Interviewer: How does a minibinder cover exposed hydrophobic side chains while also satisfying the charges and backbone groups around them? That is the problem at this site on a DNA packaging protein.

The target sequence is: MNDVTKVSDITVEKLADYLRLSDLTVEDETLLHTLLNVSKTFITKYTGRENLDDFPDFVIVVYLLCQDMYDNRTLYVDKGDFNQTVQTILGMHSINLL

The starting binder, 92 residues long, is: NNNDDDDDDLEERLQARVFYQYGRHDAGRALEKLENRPGRPLSEEERREFHGSAEFLRDAVDALVDPEQRALLRRQLRKFERLLEYLEALSQ

Designer: Every structure and outcome here is computed, with predictions standing in for assays. At the start, the binder's first helix lies across the target's V38, F42, Y46 and F82, while its second helix reaches the target's K45 and the loop at N96 and L97.

Interviewer: The first trial is Y22W/E49A/S53K. Does this variant bind more tightly than the starting design?

Designer: Yes, more tightly, by prediction, and all three mutations carry forward. In the first helix, W22 keeps tyrosine's packing against the target's F42, Y46 and F82 and reaches L90, giving up L65 and a hydrogen bond to the N83 backbone. In the second helix, A49 still touches the target's N96, while K53 trades serine's bond to the L97 backbone for one to N96 and packs against L98. The larger ring may suit the aromatic patch, but no mutation is isolated.

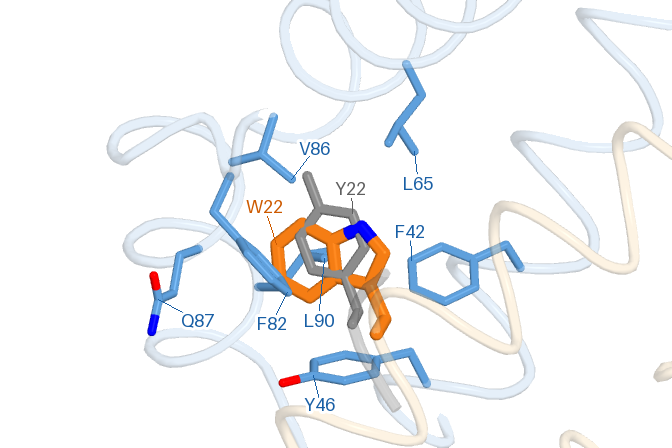
Y22W, with the old side chain gray and the new one orange, among target residues F42, Y46, F82 and L90 in blue. Only one of the repeated predictions is pictured each time, with dashes for its possible hydrogen bonds; some don't hold up in repeat predictions, and the text doesn't count them.

Interviewer: How would you categorise Q21R/W22Y/A49E?

Designer: As affinity-reducing in the prediction, so it is dropped. R21, in the first helix, gains salt bridges to the target's D68 and D78, and E49 touches N96 as alanine does. But Y22 lacks tryptophan's packing on the target's Y46, Q87 and L90. The new charge pairs apparently cannot compensate.

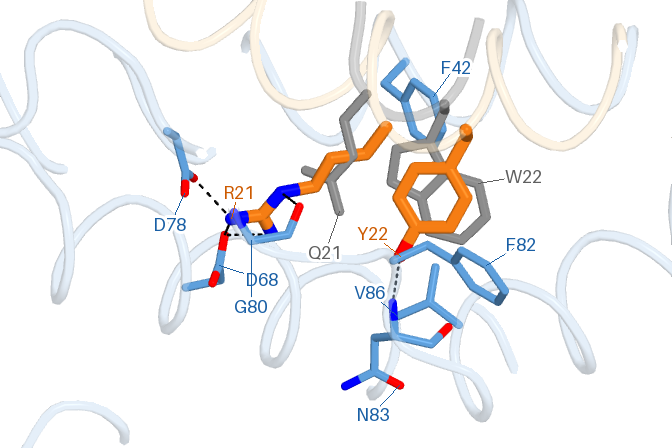
W22Y and Q21R beside target residues F42, D68, D78 and F82.

Interviewer: Which direction does binding move with V18L/F19S/K53L?

Designer: Sharply downward, as modelled. Beforehand, the binder's V18 and F19 both rest on the target's F42, and K53 bonds to the target's N96. Serine removes an aromatic ring, and leucine cannot make lysine's hydrogen bond. The variant has no reliable placement, so those explanations are inferences.

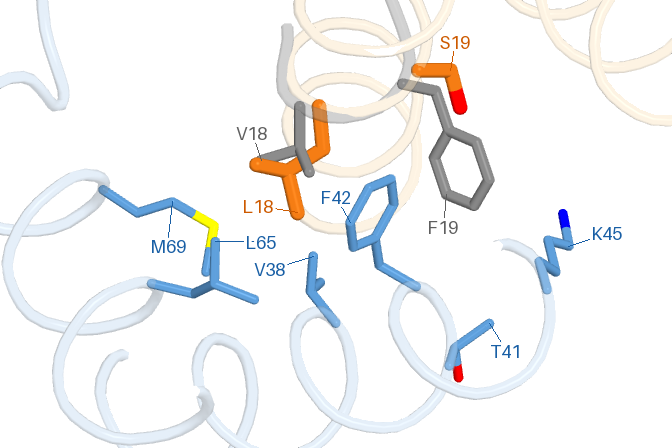
V18L and F19S near target residues V38, F42 and K45.

Interviewer: How should L14A/F50N/K53A rank against the best design so far?

Designer: Far below it in predicted binding. The binder's L14, in the first helix, touches the target's M69, while F50 and K53, in the second, lie against the target's L98. Smaller side chains plausibly strip packing from both areas, although the resulting complex is too uncertain to inspect.

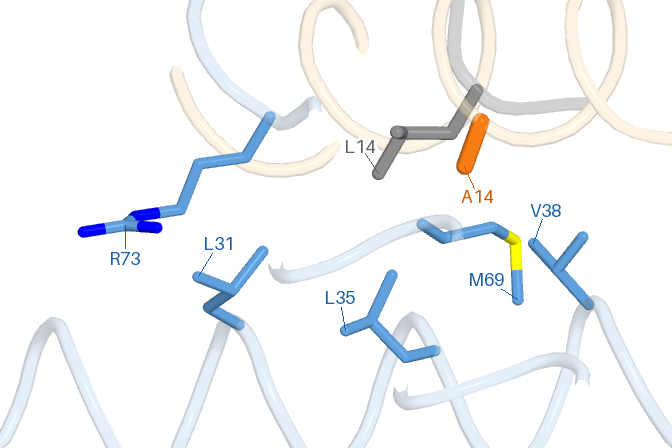
L14A with target residues L31, L35, V38 and M69.

Interviewer: Does L14M/R17Y/W22L tighten binding?

Designer: No, it is predicted to bind much less tightly, with no dependable arrangement on the target. Methionine keeps position 14 hydrophobic, but tyrosine replaces an arginine that bonds to the target's N72 backbone, and leucine offers the aromatic patch much less surface than tryptophan. Any of these first-helix changes could contribute.

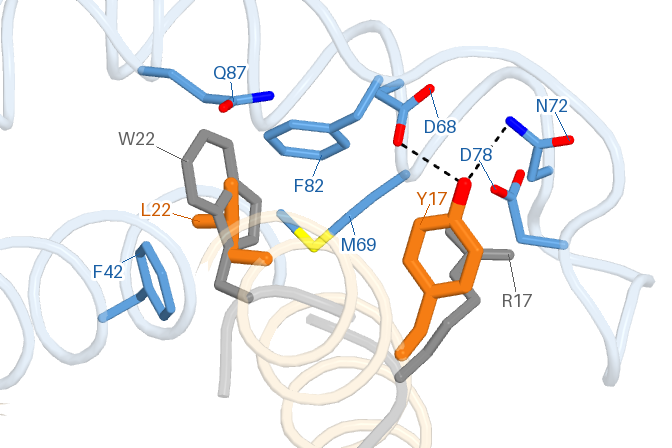
W22L and R17Y with target residues F42, M69, N72 and F82.

Interviewer: Is D4G/L14Y/Y20W affinity-enhancing, affinity-reducing or neutral?

Designer: Affinity-enhancing, as computed, and it becomes the best design so far. Where L14 touches only the target's M69, Y14 also reaches L31, L35, V38 and R73. A broad ring seems well suited to that mostly aliphatic surface. Binder position 4, in a loop, makes no lasting contact either way, and W20 only grazes the target's D78, which Y20 packs against. Y14 is therefore the likeliest contributor, though all three travel together.

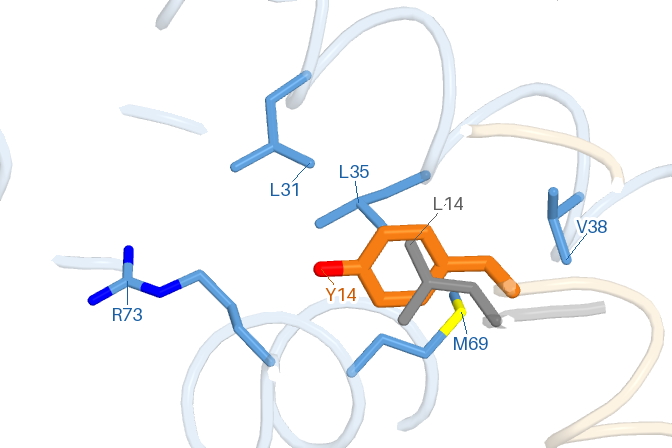
L14Y among target residues L31, L35, V38, M69 and R73.

Interviewer: Where does R13I/E46W take binding?

Designer: Steeply downward in the prediction. R13, in the first helix, lies against the target's L75, and the shorter, branched isoleucine may not reach it. E46, in the second, has no stable target contact. Without a trustworthy model of the variant, the contacts leave the cause open.

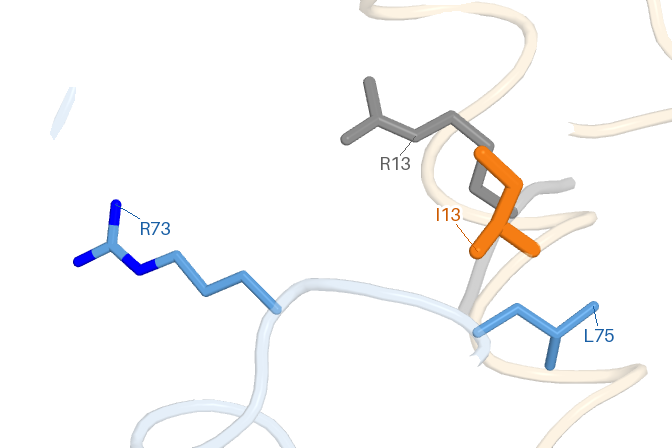
R13I beside target residues R73 and L75.

Interviewer: Where does A30Q/F56Y/Q69G rank?

Designer: Far below the best design so far in expected binding, and its position on the target is unresolved. F56, in the second helix, packs against the target's F42, K45 and Y46, where an added hydroxyl might lack room or a partner. But glutamine also enlarges the binder's A30, which brushes the target's L98, and glycine could loosen the third helix, although Q69 has no regular target contact.

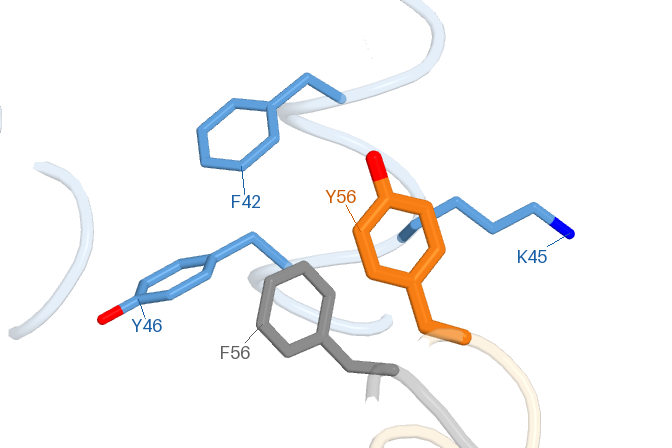
F56Y, laid onto the earlier design's pose, with target residues F42, K45 and Y46.

Interviewer: Does R17Y/F19R/W20K hold the target more tightly?

Designer: No, far less tightly, the prediction says. The binder's R17 pairs with the target's D68 and bonds to the D68 and N72 backbones, which neutral tyrosine could hardly reproduce. F19R swaps a ring lying on the target's F42 and K45 for a positive charge that K45 might repel. W20 has little contact to lose. No convincing complex emerges to check these ideas against.

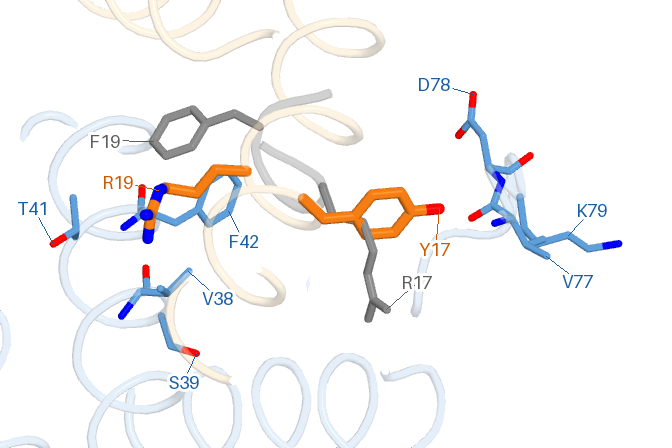
R17Y and F19R, laid onto the earlier design's pose, with target residues V38, F42 and D78.

Interviewer: Which category fits A49Q/F56H?

Designer: Strongly affinity-reducing, as modelled, and the new contacts are uncertain. Glutamine adds bulk where A49 meets the target's N96, and histidine offers the target's F42, K45 and Y46 a smaller, more polar ring. Together with the F56Y trial, this suggests a preference for a nonpolar ring at binder position 56, without proving it.

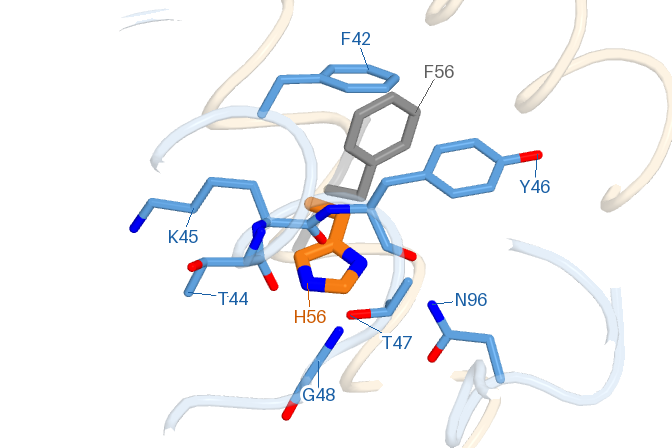
F56H, laid onto the earlier design's pose, near target residues F42, K45, Y46 and N96.

Interviewer: Which way does binding go with F19Y/K53S?

Designer: A long way downward, computationally. Y19 keeps the target's F42 but loses K45. S53 replaces lysine's packing on the target's L98 with hydrogen bonds to the L97 and L98 backbones. Other contacts form along that loop, but the binder's F50 loses L98 and its Q21 loses the target's F82. The added hydrogen bonds seem not to repay the lost packing.

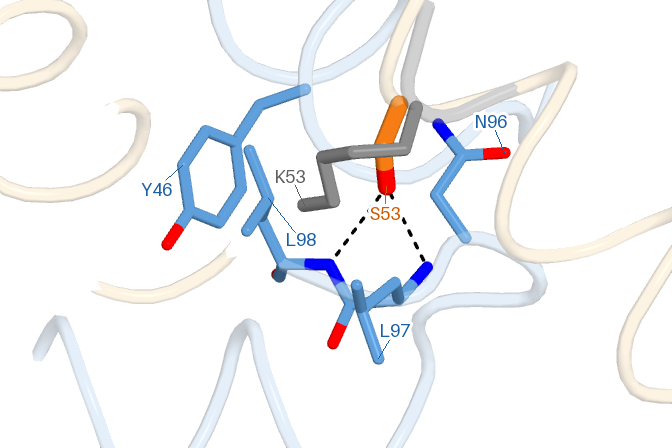
K53S with target residues Y46, N96, L97 and L98.

Interviewer: How does D26E/L72Y rank against the best design so far?

Designer: Above it in predicted binding, so both mutations stay. E26, in the first helix, packs against and hydrogen-bonds to the target's Y46, just as aspartate does. Y72, in the third, has no persistent target contact, nor does the leucine it replaces. Elsewhere, the binder's R17 gains a bond to the target's M69 backbone, while Q21 and W22 lose the target's F82 and L90, respectively. Glutamate's extra reach may ease the geometry, but the contacts do not clearly explain the gain.

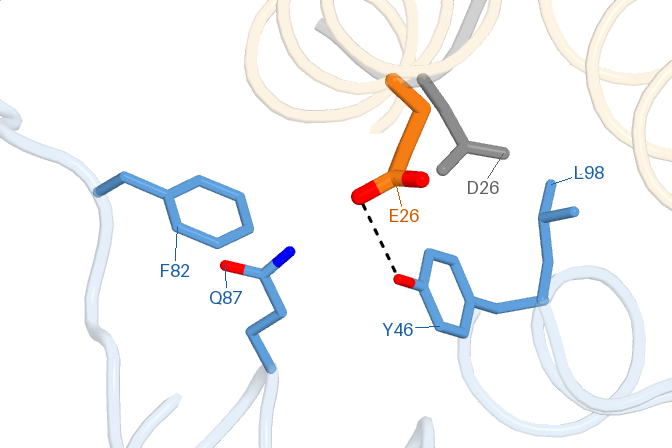
D26E with target residues Y46, F82, Q87 and L98.

Interviewer: Is R17D/W22M/A49Y a tighter binder?

Designer: No, it is expected to be much weaker, and it cannot be placed with confidence. Aspartate cannot donate arginine's hydrogen bonds to the target's M69 and N72 backbones. Methionine lacks tryptophan's broad face, and tyrosine may crowd the spot where A49 now meets the target's L98. Each is a plausible cost.

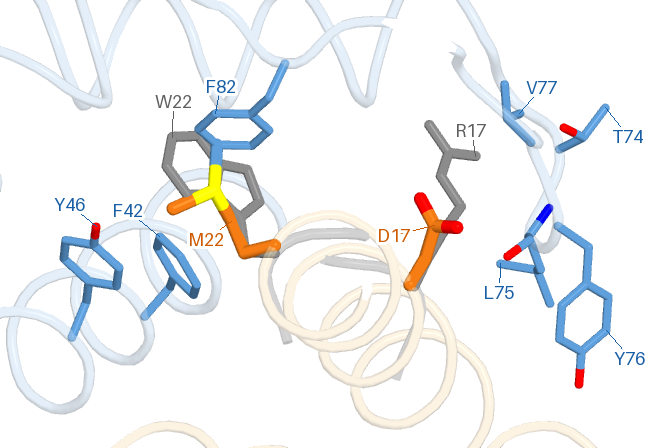
W22M and R17D with target residues F42, Y46, L75 and F82.

Interviewer: How would you classify D7A/E45R?

Designer: As about affinity-neutral in the prediction, so it is not kept. In the first helix, D7 skims the target's T30, and A7 skims T30 and T34. In the second, R45 just reaches the target's L97, where glutamate has no settled contact. The binder's W22 loses the target's L65 with little apparent effect.

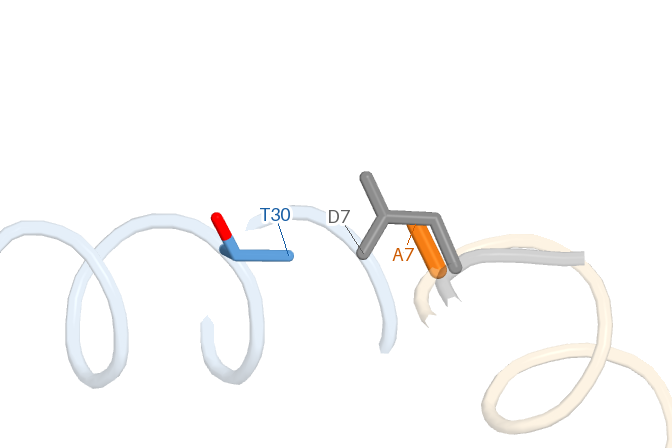
D7A beside target residue T30.

Interviewer: Which direction does binding move with D6S/E45R/E85A?

Designer: Nowhere much; predicted binding stays about flat, and the best design so far stands. Binder positions 6 and 85, in the first and third helices, make no sustained target contact before or after. R45 again brushes the target's L97, and R17 loses its bond to the target's M69. These outlying acidic side chains appear dispensable.

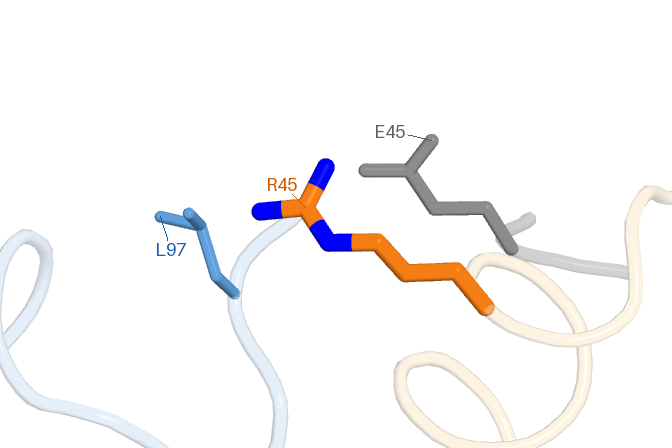
E45R beside target residue L97.

Interviewer: How should F19Y/R24Q/R29Q be ranked?

Designer: Far below the best design so far in computed binding. Y19 retains the target's F42 and K45 this time. Further along the first helix, Q24 loses arginine's salt bridge to the target's D78, and Q29 gives up a bond to the target's L98 backbone, merely grazing Q87. Those losses could explain the fall, but both trials containing F19Y fare badly, so the hydroxyl remains a suspect.

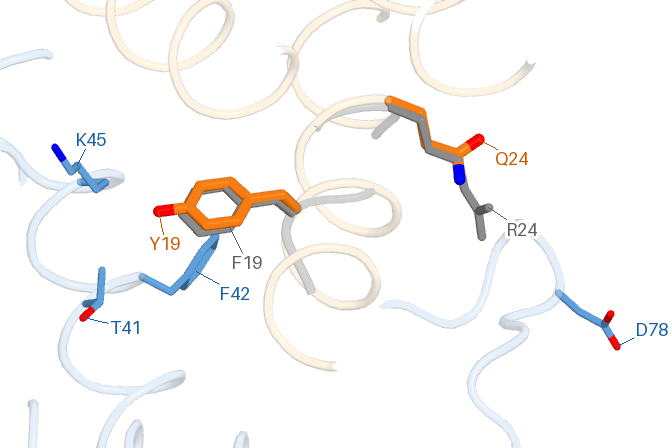
F19Y and R24Q with target residues T41, F42, K45 and D78.

Interviewer: Which design comes out best overall?

Designer: The one carrying D4G/L14Y/Y20W/Y22W/D26E/E49A/S53K/L72Y. Its predicted binding is far better than the starting design's, and its interface is modelled with confidence.

Its sequence is: NNNGDDDDDLEERYQARVFWQWGRHEAGRALEKLENRPGRPLSEEERRAFHGKAEFLRDAVDALVDPEQRAYLRRQLRKFERLLEYLEALSQ

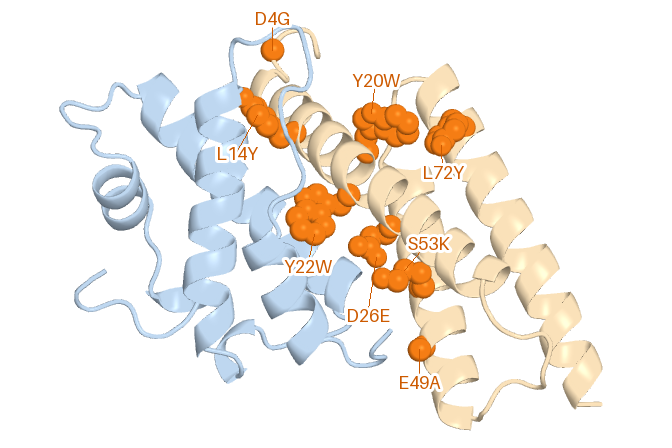
The whole final complex, with the target pale blue, the binder pale orange and side chains that differ from the start as orange spheres.

Interviewer: What does this target want from a binder?

Designer: The predictions favor an aromatic core. On the binder, that means Y14 over the target's L31, L35, V38 and M69, W22 against the target's F42, Y46 and F82, and phenylalanines at 19 and 56 on the target's F42 and K45, with the binder's V18 alongside.

Around that core, they favor long polar side chains: R17 for the target's M69 and N72 backbones, R24 for its D78, E26 for its Y46 and R29 for its L98 backbone. The binder's small A49, aromatic F50 and long K53 also pack against that leucine.

They disfavor variants that shrink W22, replace R17 or K53, or make positions 19 and 56 more polar, and extra salt bridges or hydrogen bonds do not appear to make up for lost packing. Because every trial combines mutations, each preference for a single position remains an inference.